Design review of a minibinder against a DUF1801 domain-containing protein

The target was a DUF1801 domain-containing protein from Micrococcales.

Target sequence, possibly a single domain of the protein: MLHTPSKKPTLGCTPRSHPVRSEGDPLEYSDNDVHAWIDTIASPTRRRDALTLLEIMKRVSGEEPRMWGSSIIGFGHYHYRYASGVEGDAGAAGFSPRKAAMTVYFPDGTATYARQLERLGPHKTGVVCLYLTDFRKIDLDLLESMITDSYRAMTANRVYGHLAEEFRGGRSGI

Starting binder sequence: MTFKEAKEILLRLMDAFNVDEKTRERFLAEFDDEKSETGEGDTSSLRTYIAFVAPYAQREAAKR

Predicted structure:
């Protein structure tokens, strides 16, 4: 059913469930310098657009960026647990500068933003991915508003995933 | 974790939440796009991608 987020979110920053310190599997997120990583991007367009997204998501989340895996820049976090028992943490918002496109992640689903997508400018979508090739061709204020709504949906009670309990939504977080 | 294991996790997640066939095909195409942008043997981004899929699949299942 639903579950309240952990009451100890203020302790979640230290110690983090940082993958580098788990049983020799350093793959979920790291302390790597995000700006240094962006500087290695060869495409000037992708690098410029990555810096733009970095600023947008810092503003939206109030959080510092982190590398999640080798190529995903994430902000905030939520805990997940699959029915199989596999669990971990993921960024509540994020993007990945890729060769073919900038991938922007919308875990609440891109269909949520169908009306905004009609006015955004050139793009492609998957289920949770928005693909953009050049931020000069799109409405950045609209993109920021979409990211804001998605981030708020993903962090409404800090508890997402298949096994987490959550408060009933109509009782002010209870 | 291997690419095959990552895909199996996604398939099991979609089975667990009873994701319809059309949406399942879209997730698999999206997974292939994520895979195509990683280096050989590098599944770390796929792990993060799957974590983005889980809350969506769960919410869609709850609507049914």
């Amino acid at each position: 059913m639903l579950h309240t987020p952990s009451k100890k979110p203020t302790l979640g920053c230290t110690p983090r469930s940082h993958p580098v310190r788990s049983e020799g599997d350093p793959l979920e997120y790291s302390d790597n310098d995000v700006h240094a990583w962006i500087d290695t991007i060869a495409s000037p367009t992708r690098r410029r657009d990555a810096l733009t997204l970095l600023e947008i998501m810092k503003r939206v989340s109030g959080e510092e960026p982190r590398m999640w895996g080798s190529s995903i820049i994430g902000f905030g976090h939520y805990h997940y647990r699959y029915a199989s028992g596999v669990e971990g943490d993921a960024g509540a918002a994020g993007f990945s500068p890729r060769k073919a496109a900038m991938t922007v992640y919308f875990p609440d689903g891109t269909a949520t933003y169908a009306r905004q997508l009609e006015r955004l400018g050139p793009h492609k979508t998957g289920v949770v991915c928005l693909y953009l090739t050049d931020f000069r061709k799109i409405d950045l204020d609209l993109l920021e508003s979409m990211i804001t709504d998605s981030y708020r949906a993903m962090t409404a009670n800090r508890v997402y995933g298949h096994l987490a309990e959550e408060f009933r939504g109509g009782r002010s977080g209870i | 974790m291997t690419f095959k294991e990552a895909k199996e996790i996604l398939l099991r997640l979609m089975d667990a939440f009873n994701v319809d066939e059309k949406t399942r095909e879209r997730f698999l195409a999206e997974f292939d796009d994520e895979k195509s942008e990683t280096g050989e043997g590098d599944t770390s981004s796929l792990r993060t991608y799957i974590a983005f899929v889980a809350p969506y699949a769960q919410r869609e299942a709850a609507k049914r």

All structures and all effects of sequence changes described here came from computational prediction, not from measurement.

The first variant changed the binder's glutamate 34 to phenylalanine and aspartate 42 to asparagine, and was expected to weaken binding greatly. In the starting design, which served as the baseline, Glu34 on the second helix formed a salt bridge with the target's Arg98 and hydrogen-bonded to and packed against its Tyr105. Asp42, in a loop, hydrogen-bonded to the target's Ser70. The variant could not be placed reliably on the target. Losing negative charge near Arg98 was a plausible cause, but the two replacements could not be judged separately.

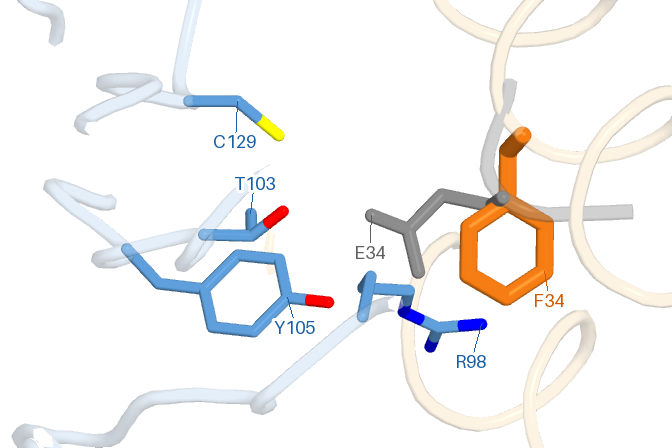
Glutamate 34 to phenylalanine, with the old side chain in gray, the new one in orange, and target residues including Arg98 and Tyr105 in blue. The close-ups each come from a single predicted structure, whose polar contacts are dashed; some don't hold up in repeat predictions, and the text doesn't count them.

With serine 45 changed to tyrosine, on the third helix, the binder's predicted hold was far looser than the baseline's. Ser45 had hydrogen-bonded to the target's Ser71 and packed against Ile72. Tyrosine kept Ile72 and reached Arg98 and Tyr105 with both packing and hydrogen bonds, but gave up Ser71. The binder's Ser44 also lost its contacts with the target's Gly69 and Ser70, while its Glu34 stopped packing on Tyr105 and gained a hydrogen bond to Tyr131. The ring was probably too bulky to fit without disturbing its neighbors.

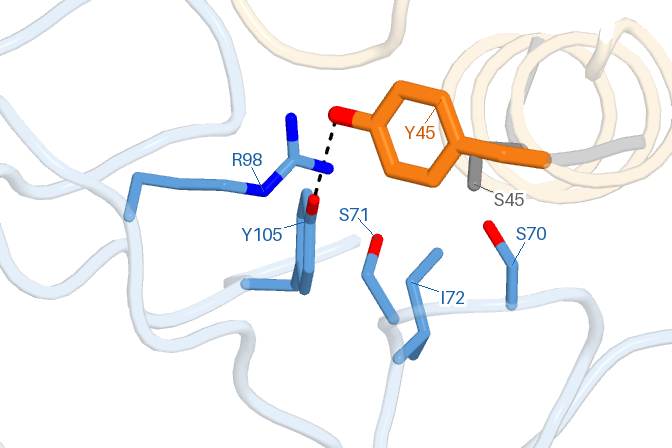
Serine 45 to tyrosine, shown with the target's Ser71, Ile72, Arg98 and Tyr105.

Carrying glutamate 30 to tyrosine and tyrosine 56 to threonine, the binder was predicted to bind worse than the baseline. Glu30, on the second helix, had lain against the target's Gly126, Val127 and Cys129, hydrogen-bonding to the backbone from Val127 to Cys129. Tyr30 traded those bonds for others to Arg98 and Tyr105, and the binder's Glu34 lost its grip on Tyr105. On the third helix, Tyr56 had covered the target's Gly109, Val127 and Val128. The smaller threonine bonded to the backbone of Pro107 and Gly109 but no longer reached Val127. Either replacement could have caused the decline.

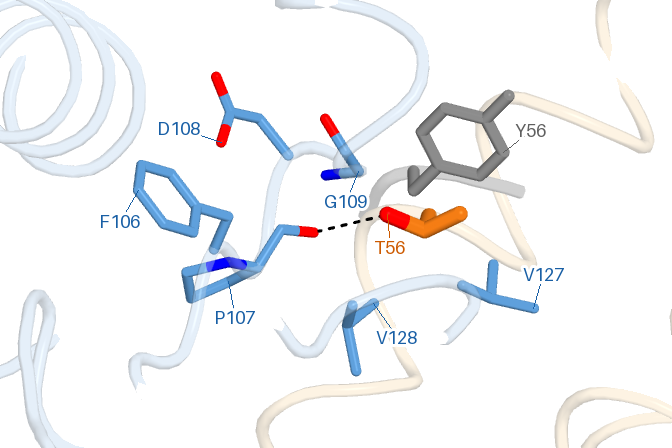
Tyrosine 56 to threonine, shown with the target's Pro107, Gly109, Val127 and Val128.

Changing tyrosine 56 to lysine on its own was expected to weaken binding sharply. Lysine still packed against the target's Gly109, Val127 and Val128, and its backbone bonded to that of Pro107, although the binder's Ser44 slipped off the target's Gly69. With the same packing partners before and after, the contacts alone did not explain so large a loss. A broad aromatic ring probably suited this nonpolar patch better than a flexible, charged chain.

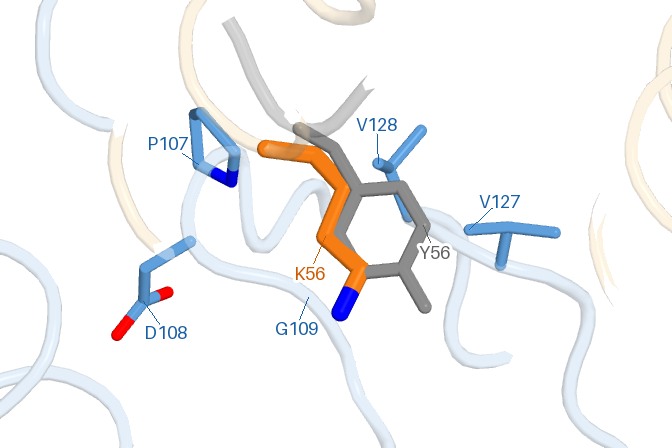
Tyrosine 56 to lysine, shown with the target's Pro107, Gly109, Val127 and Val128.

Judged against the baseline, the tyrosine 49 to histidine variant had a looser modelled hold. Tyr49, on the third helix, had only brushed the target's Ile72, Tyr105, Val128 and Cys129, and histidine brushed just the last two. The binder shifted, gaining packing on the target's Val128 and Ile174, while its Ser44 and Ser45 lost their contacts with the target's stretch from Gly69 to Ser71. Despite its light touch, the larger ring may have helped set how the helix lay.

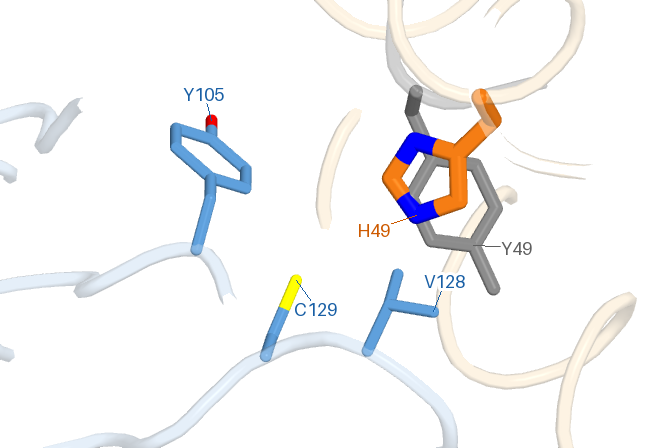
Tyrosine 49 to histidine, shown with the target's Tyr105, Val128 and Cys129.

With phenylalanine 27 changed to alanine and glutamine 58 to methionine, the binder was predicted to bind less well than the baseline. Phe27, on the second helix, had packed against the target's Val127, which alanine scarcely reached. Gln58, late in the third helix, had hydrogen-bonded to the backbone of the target's Gly161 and His162. Methionine, lacking the amide, rested against Ala164 instead. Both nonpolar cover and hydrogen bonding were lost, and neither could be singled out.

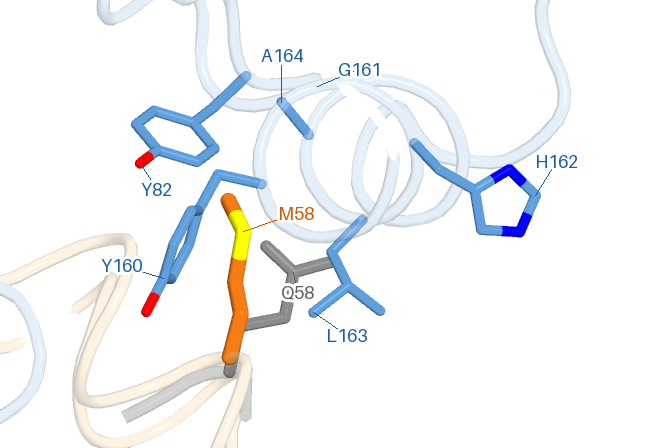
Glutamine 58 to methionine, shown with the target's Gly161, His162 and Ala164.

Changing glutamate 34 to lysine together with glutamate 37 to proline was expected to weaken binding severely. Both second-helix glutamates had met the target's Arg98, Glu34 through a salt bridge and Glu37 through packing, and without them no trustworthy bound arrangement emerged. Lysine could have been repelled by the arginine, and proline could have distorted the end of the helix. Both variants lacking Glu34 had now fared badly, though each carried a second replacement.

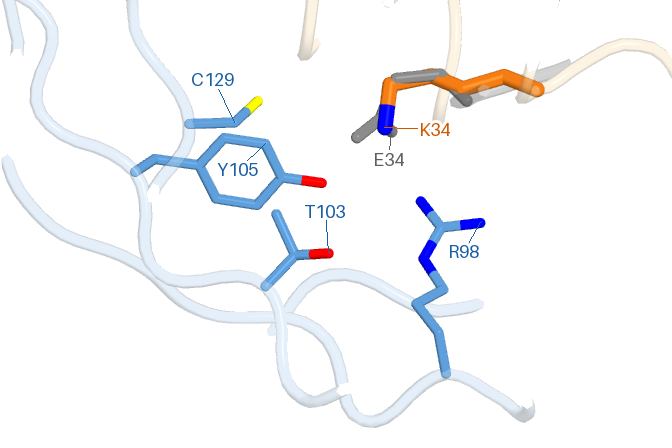
Glutamate 34 to lysine, with the variant laid onto the earlier design's pose beside the target's Arg98 and Tyr105.

The valine 53 to tyrosine variant had a much looser predicted hold than the baseline. Val53, on the third helix, had only grazed the target's Val128, yet with tyrosine there the binding position became uncertain. So faint a contact did not account for the result. The ring may have crowded the interface or the binder's own core.

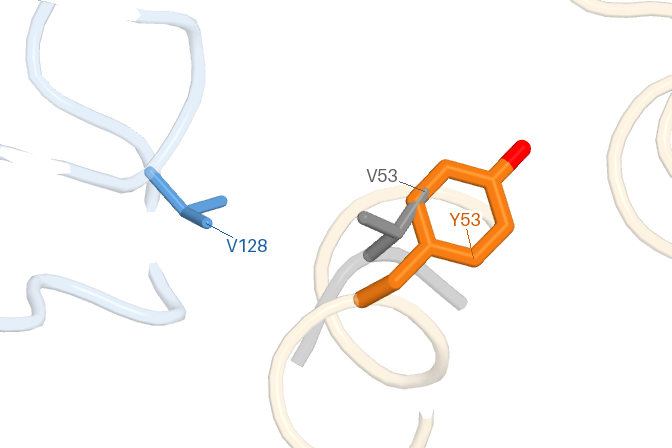
Valine 53 to tyrosine, shown with the target's Val128.

Carrying threonine 48 to valine, the binder was predicted to bind better than the baseline. Thr48, on the third helix, had packed against the target's Ile72, and valine packed against both Ile72 and Trp68. Valine has nearly the shape of threonine, with a methyl group in place of the hydroxyl, which probably suited these hydrophobic neighbors. The gain came even though the binder's Leu13 lost contact with the target's Tyr82 and its Ser45 lost the bond to Ser71. This variant became the baseline.

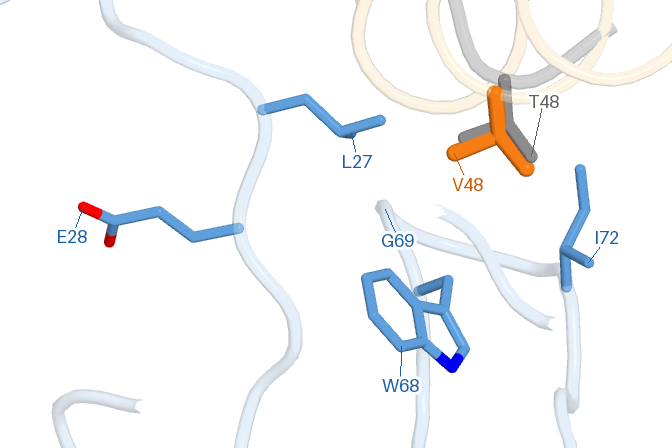
Threonine 48 to valine, shown with the target's Trp68 and Ile72.

Changing glutamate 30 to methionine was expected to weaken binding greatly. Methionine preserved the packing against the target's Gly126, Val127 and Cys129, but lost the hydrogen bonds to the backbone of Val127, Val128 and Cys129. A carboxylate is well suited to receiving bonds from exposed backbone NH groups, and filling the same space evidently did not substitute for that. The earlier tyrosine at this position had lost these bonds too.

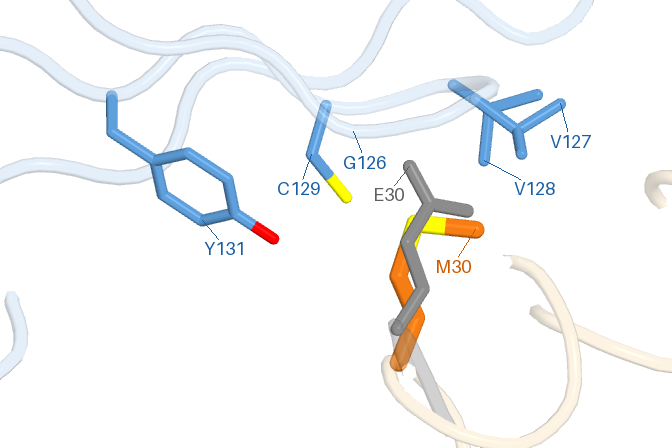
Glutamate 30 to methionine, shown with the target's Gly126, Val127, Val128 and Cys129.

Judged against the baseline, the serine 45 to aspartate variant had a firmer predicted hold. Ser45 had by then been left with only its packing on the target's Ile72. With a shift in the binder's position, aspartate kept that contact, hydrogen-bonded to the backbone of Ser70 and Ser71 and to the Ser71 side chain, and formed a salt bridge with Arg98. Unlike tyrosine, this short acidic group appeared able to satisfy the serine loop and the arginine at once. It was carried forward with Val48 in the new baseline.

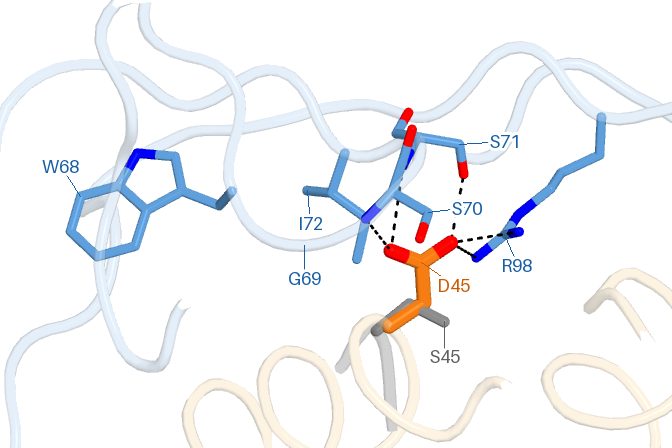
Serine 45 to aspartate, shown with the target's Ser70, Ser71, Ile72 and Arg98.

With arginine 47 changed to lysine, the binder was predicted to bind much like the baseline. Arg47, on the third helix, had formed a salt bridge with the target's Asp25 in the starting design, but now only skimmed Leu27. Lysine packed against that leucine and retained the positive charge. The conservative exchange seemed to matter little and was not kept.

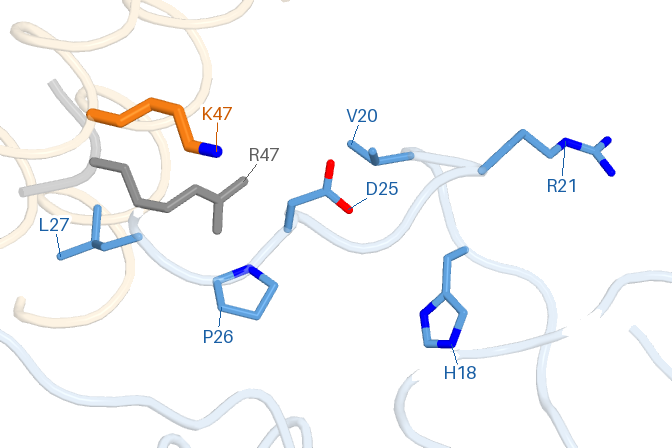
Arginine 47 to lysine, shown with the target's Arg21, Asp25 and Leu27.

Changing arginine 59 to tyrosine was expected to weaken binding. Arg59, near the end of the third helix, had made glancing contact with the target's Asp108, whereas tyrosine found no lasting partner. Attraction between the opposite charges may have helped even without a salt bridge, though the contact was too faint to establish this.

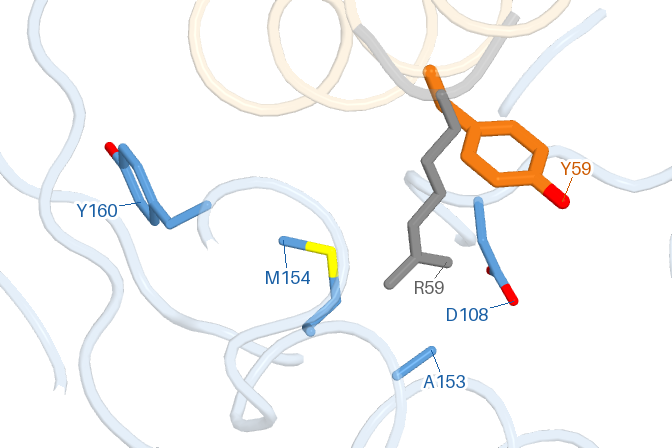
Arginine 59 to tyrosine, shown with the target's Asp108, Met154 and Tyr160.

The aspartate 45 to arginine variant had a far looser modelled hold than the baseline. Arginine hydrogen-bonded to the target's Ser71 and Ser96 and still packed on Ile72, but the salt bridge with Arg98 gave way to like charges side by side. The binder shifted, its Glu37 losing bonds to the backbone of the target's Lys99 and Ala100, and its Ser44 losing a bond to Ser70. Taken with serine, tyrosine and aspartate, this suggested that position 45 needed a small side chain, preferably negative.

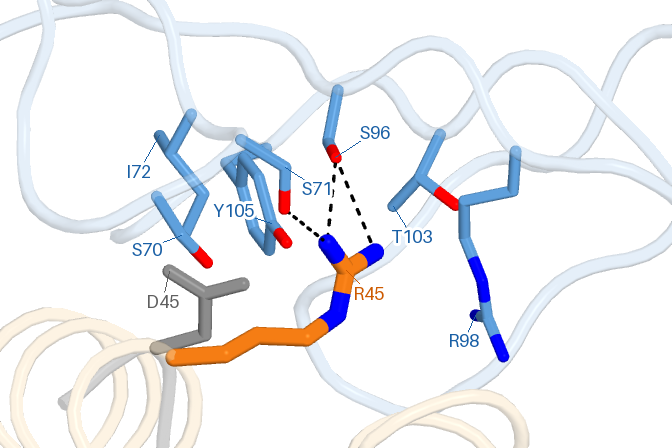
Aspartate 45 to arginine, shown with the target's Ser71, Ile72, Ser96 and Arg98.

Carrying alanine 16 to phenylalanine and phenylalanine 52 to tyrosine, the binder was predicted to bind better than the baseline. Position 16, on the first helix, had no persistent contact with the target before or after. On the third helix, Tyr52 packed against the target's Tyr105 and Pro107 just as Phe52 had. The contacts therefore left the gain unexplained. Phe16 might have firmed up the binder's fold, or the added hydroxyl might have suited its surroundings, but neither was tested alone. Both entered the baseline.

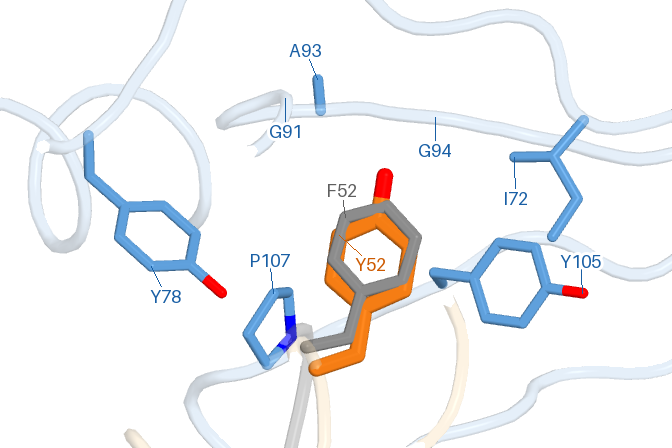
Phenylalanine 52 to tyrosine, shown with the target's Tyr78, Tyr105 and Pro107.

Changing glycine 39 to proline was expected to leave binding about as it was. Neither residue made steady contact with the target from this loop between the second and third helices. The binder's Tyr52 picked up packing and a backbone hydrogen bond with the target's Tyr78, to no evident benefit. The loop seemed to tolerate the stiffer residue, but the baseline kept glycine.

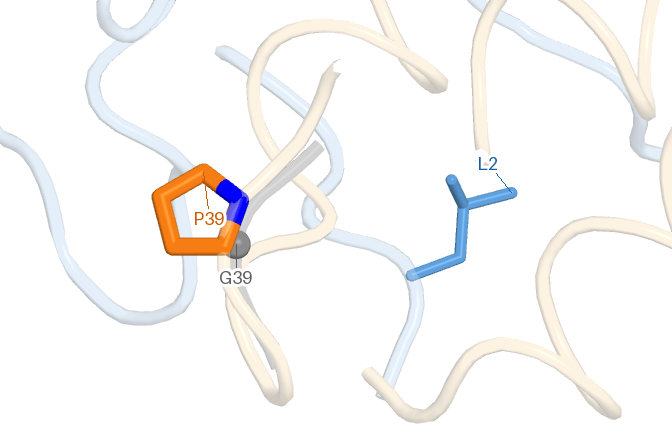
Glycine 39 to proline, shown with the target's Leu2.

Judged against the baseline, the proline 55 to alanine variant's predicted hold was neither firmer nor looser. Pro55, on the third helix, had nestled among the target's Tyr78, Pro107, Met154 and Tyr160, and alanine retained only Tyr78 and Met154. The binder's Ala51 lost its backbone bond to Tyr78, while its Val48 reached the target's Ala90 and its Ala54 backbone bonded to Tyr82. These gains, or alanine's greater ease in a helix, may have offset the losses. Proline was retained.

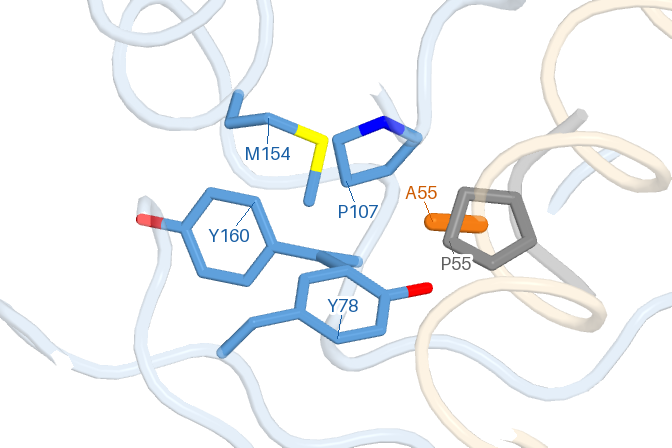
Proline 55 to alanine, shown with the target's Tyr78, Pro107, Met154 and Tyr160.

With lysine 22 changed to glutamate, the binder was predicted to bind about as well as the baseline. This second-helix position made no sustained contact with the target in either form, although the binder's Tyr52 gained packing on the target's Tyr78. The charge reversal was probably too far from the interface to matter, and it was not adopted.

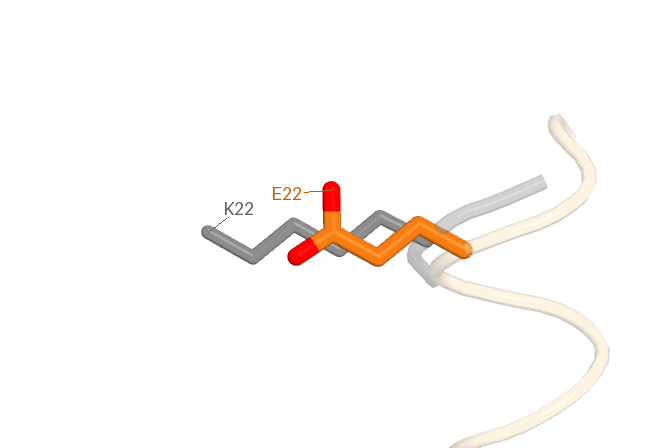
Lysine 22 to glutamate, with no target residue close enough to be drawn.

The best design overall combined alanine 16 to phenylalanine, serine 45 to aspartate, threonine 48 to valine and phenylalanine 52 to tyrosine. It was predicted to bind far better than the starting design, with a confidently modelled interface.

Final binder sequence: MTFKEAKEILLRLMDFFNVDEKTRERFLAEFDDEKSETGEGDTSDLRVYIAYVAPYAQREAAKR

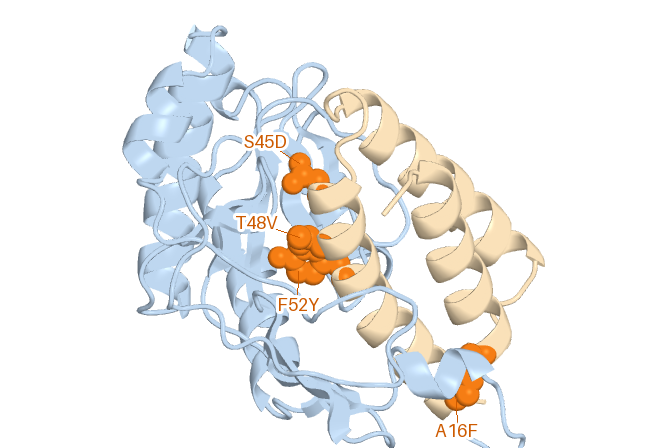
The whole final complex, with the target in pale blue, the binder in pale orange and the side chains that differ from the start as orange spheres.

The predictions favored a binder that met this target with well-placed acidic groups on its second and third helices. The clearest cases were Glu30, against the target's backbone from Val127 to Cys129, and the short Asp45, between the target's Ser70, Ser71 and Arg98. Glu34, Glu37 and Asp42 also contacted that arginine or the serine loop and looked worth keeping, though they were only ever replaced in pairs.

Alongside these, the predictions favored a compact hydrophobic residue at binder position 48 against the target's Trp68 and Ile72, and tyrosines at 49 and 56 by the target's Val128. Arg59 near the target's Asp108 was preferred to tyrosine. Support for Phe16 with Tyr52, and for Phe27 with Gln58, applied only to each pair. Positions 22, 39, 47 and 55 tolerated the replacements tried. The changes to avoid were bulk or positive charge at 45, a large ring at 53, lysine at 56, and any side chain at 30 that gave up the hydrogen bonds to the target's backbone.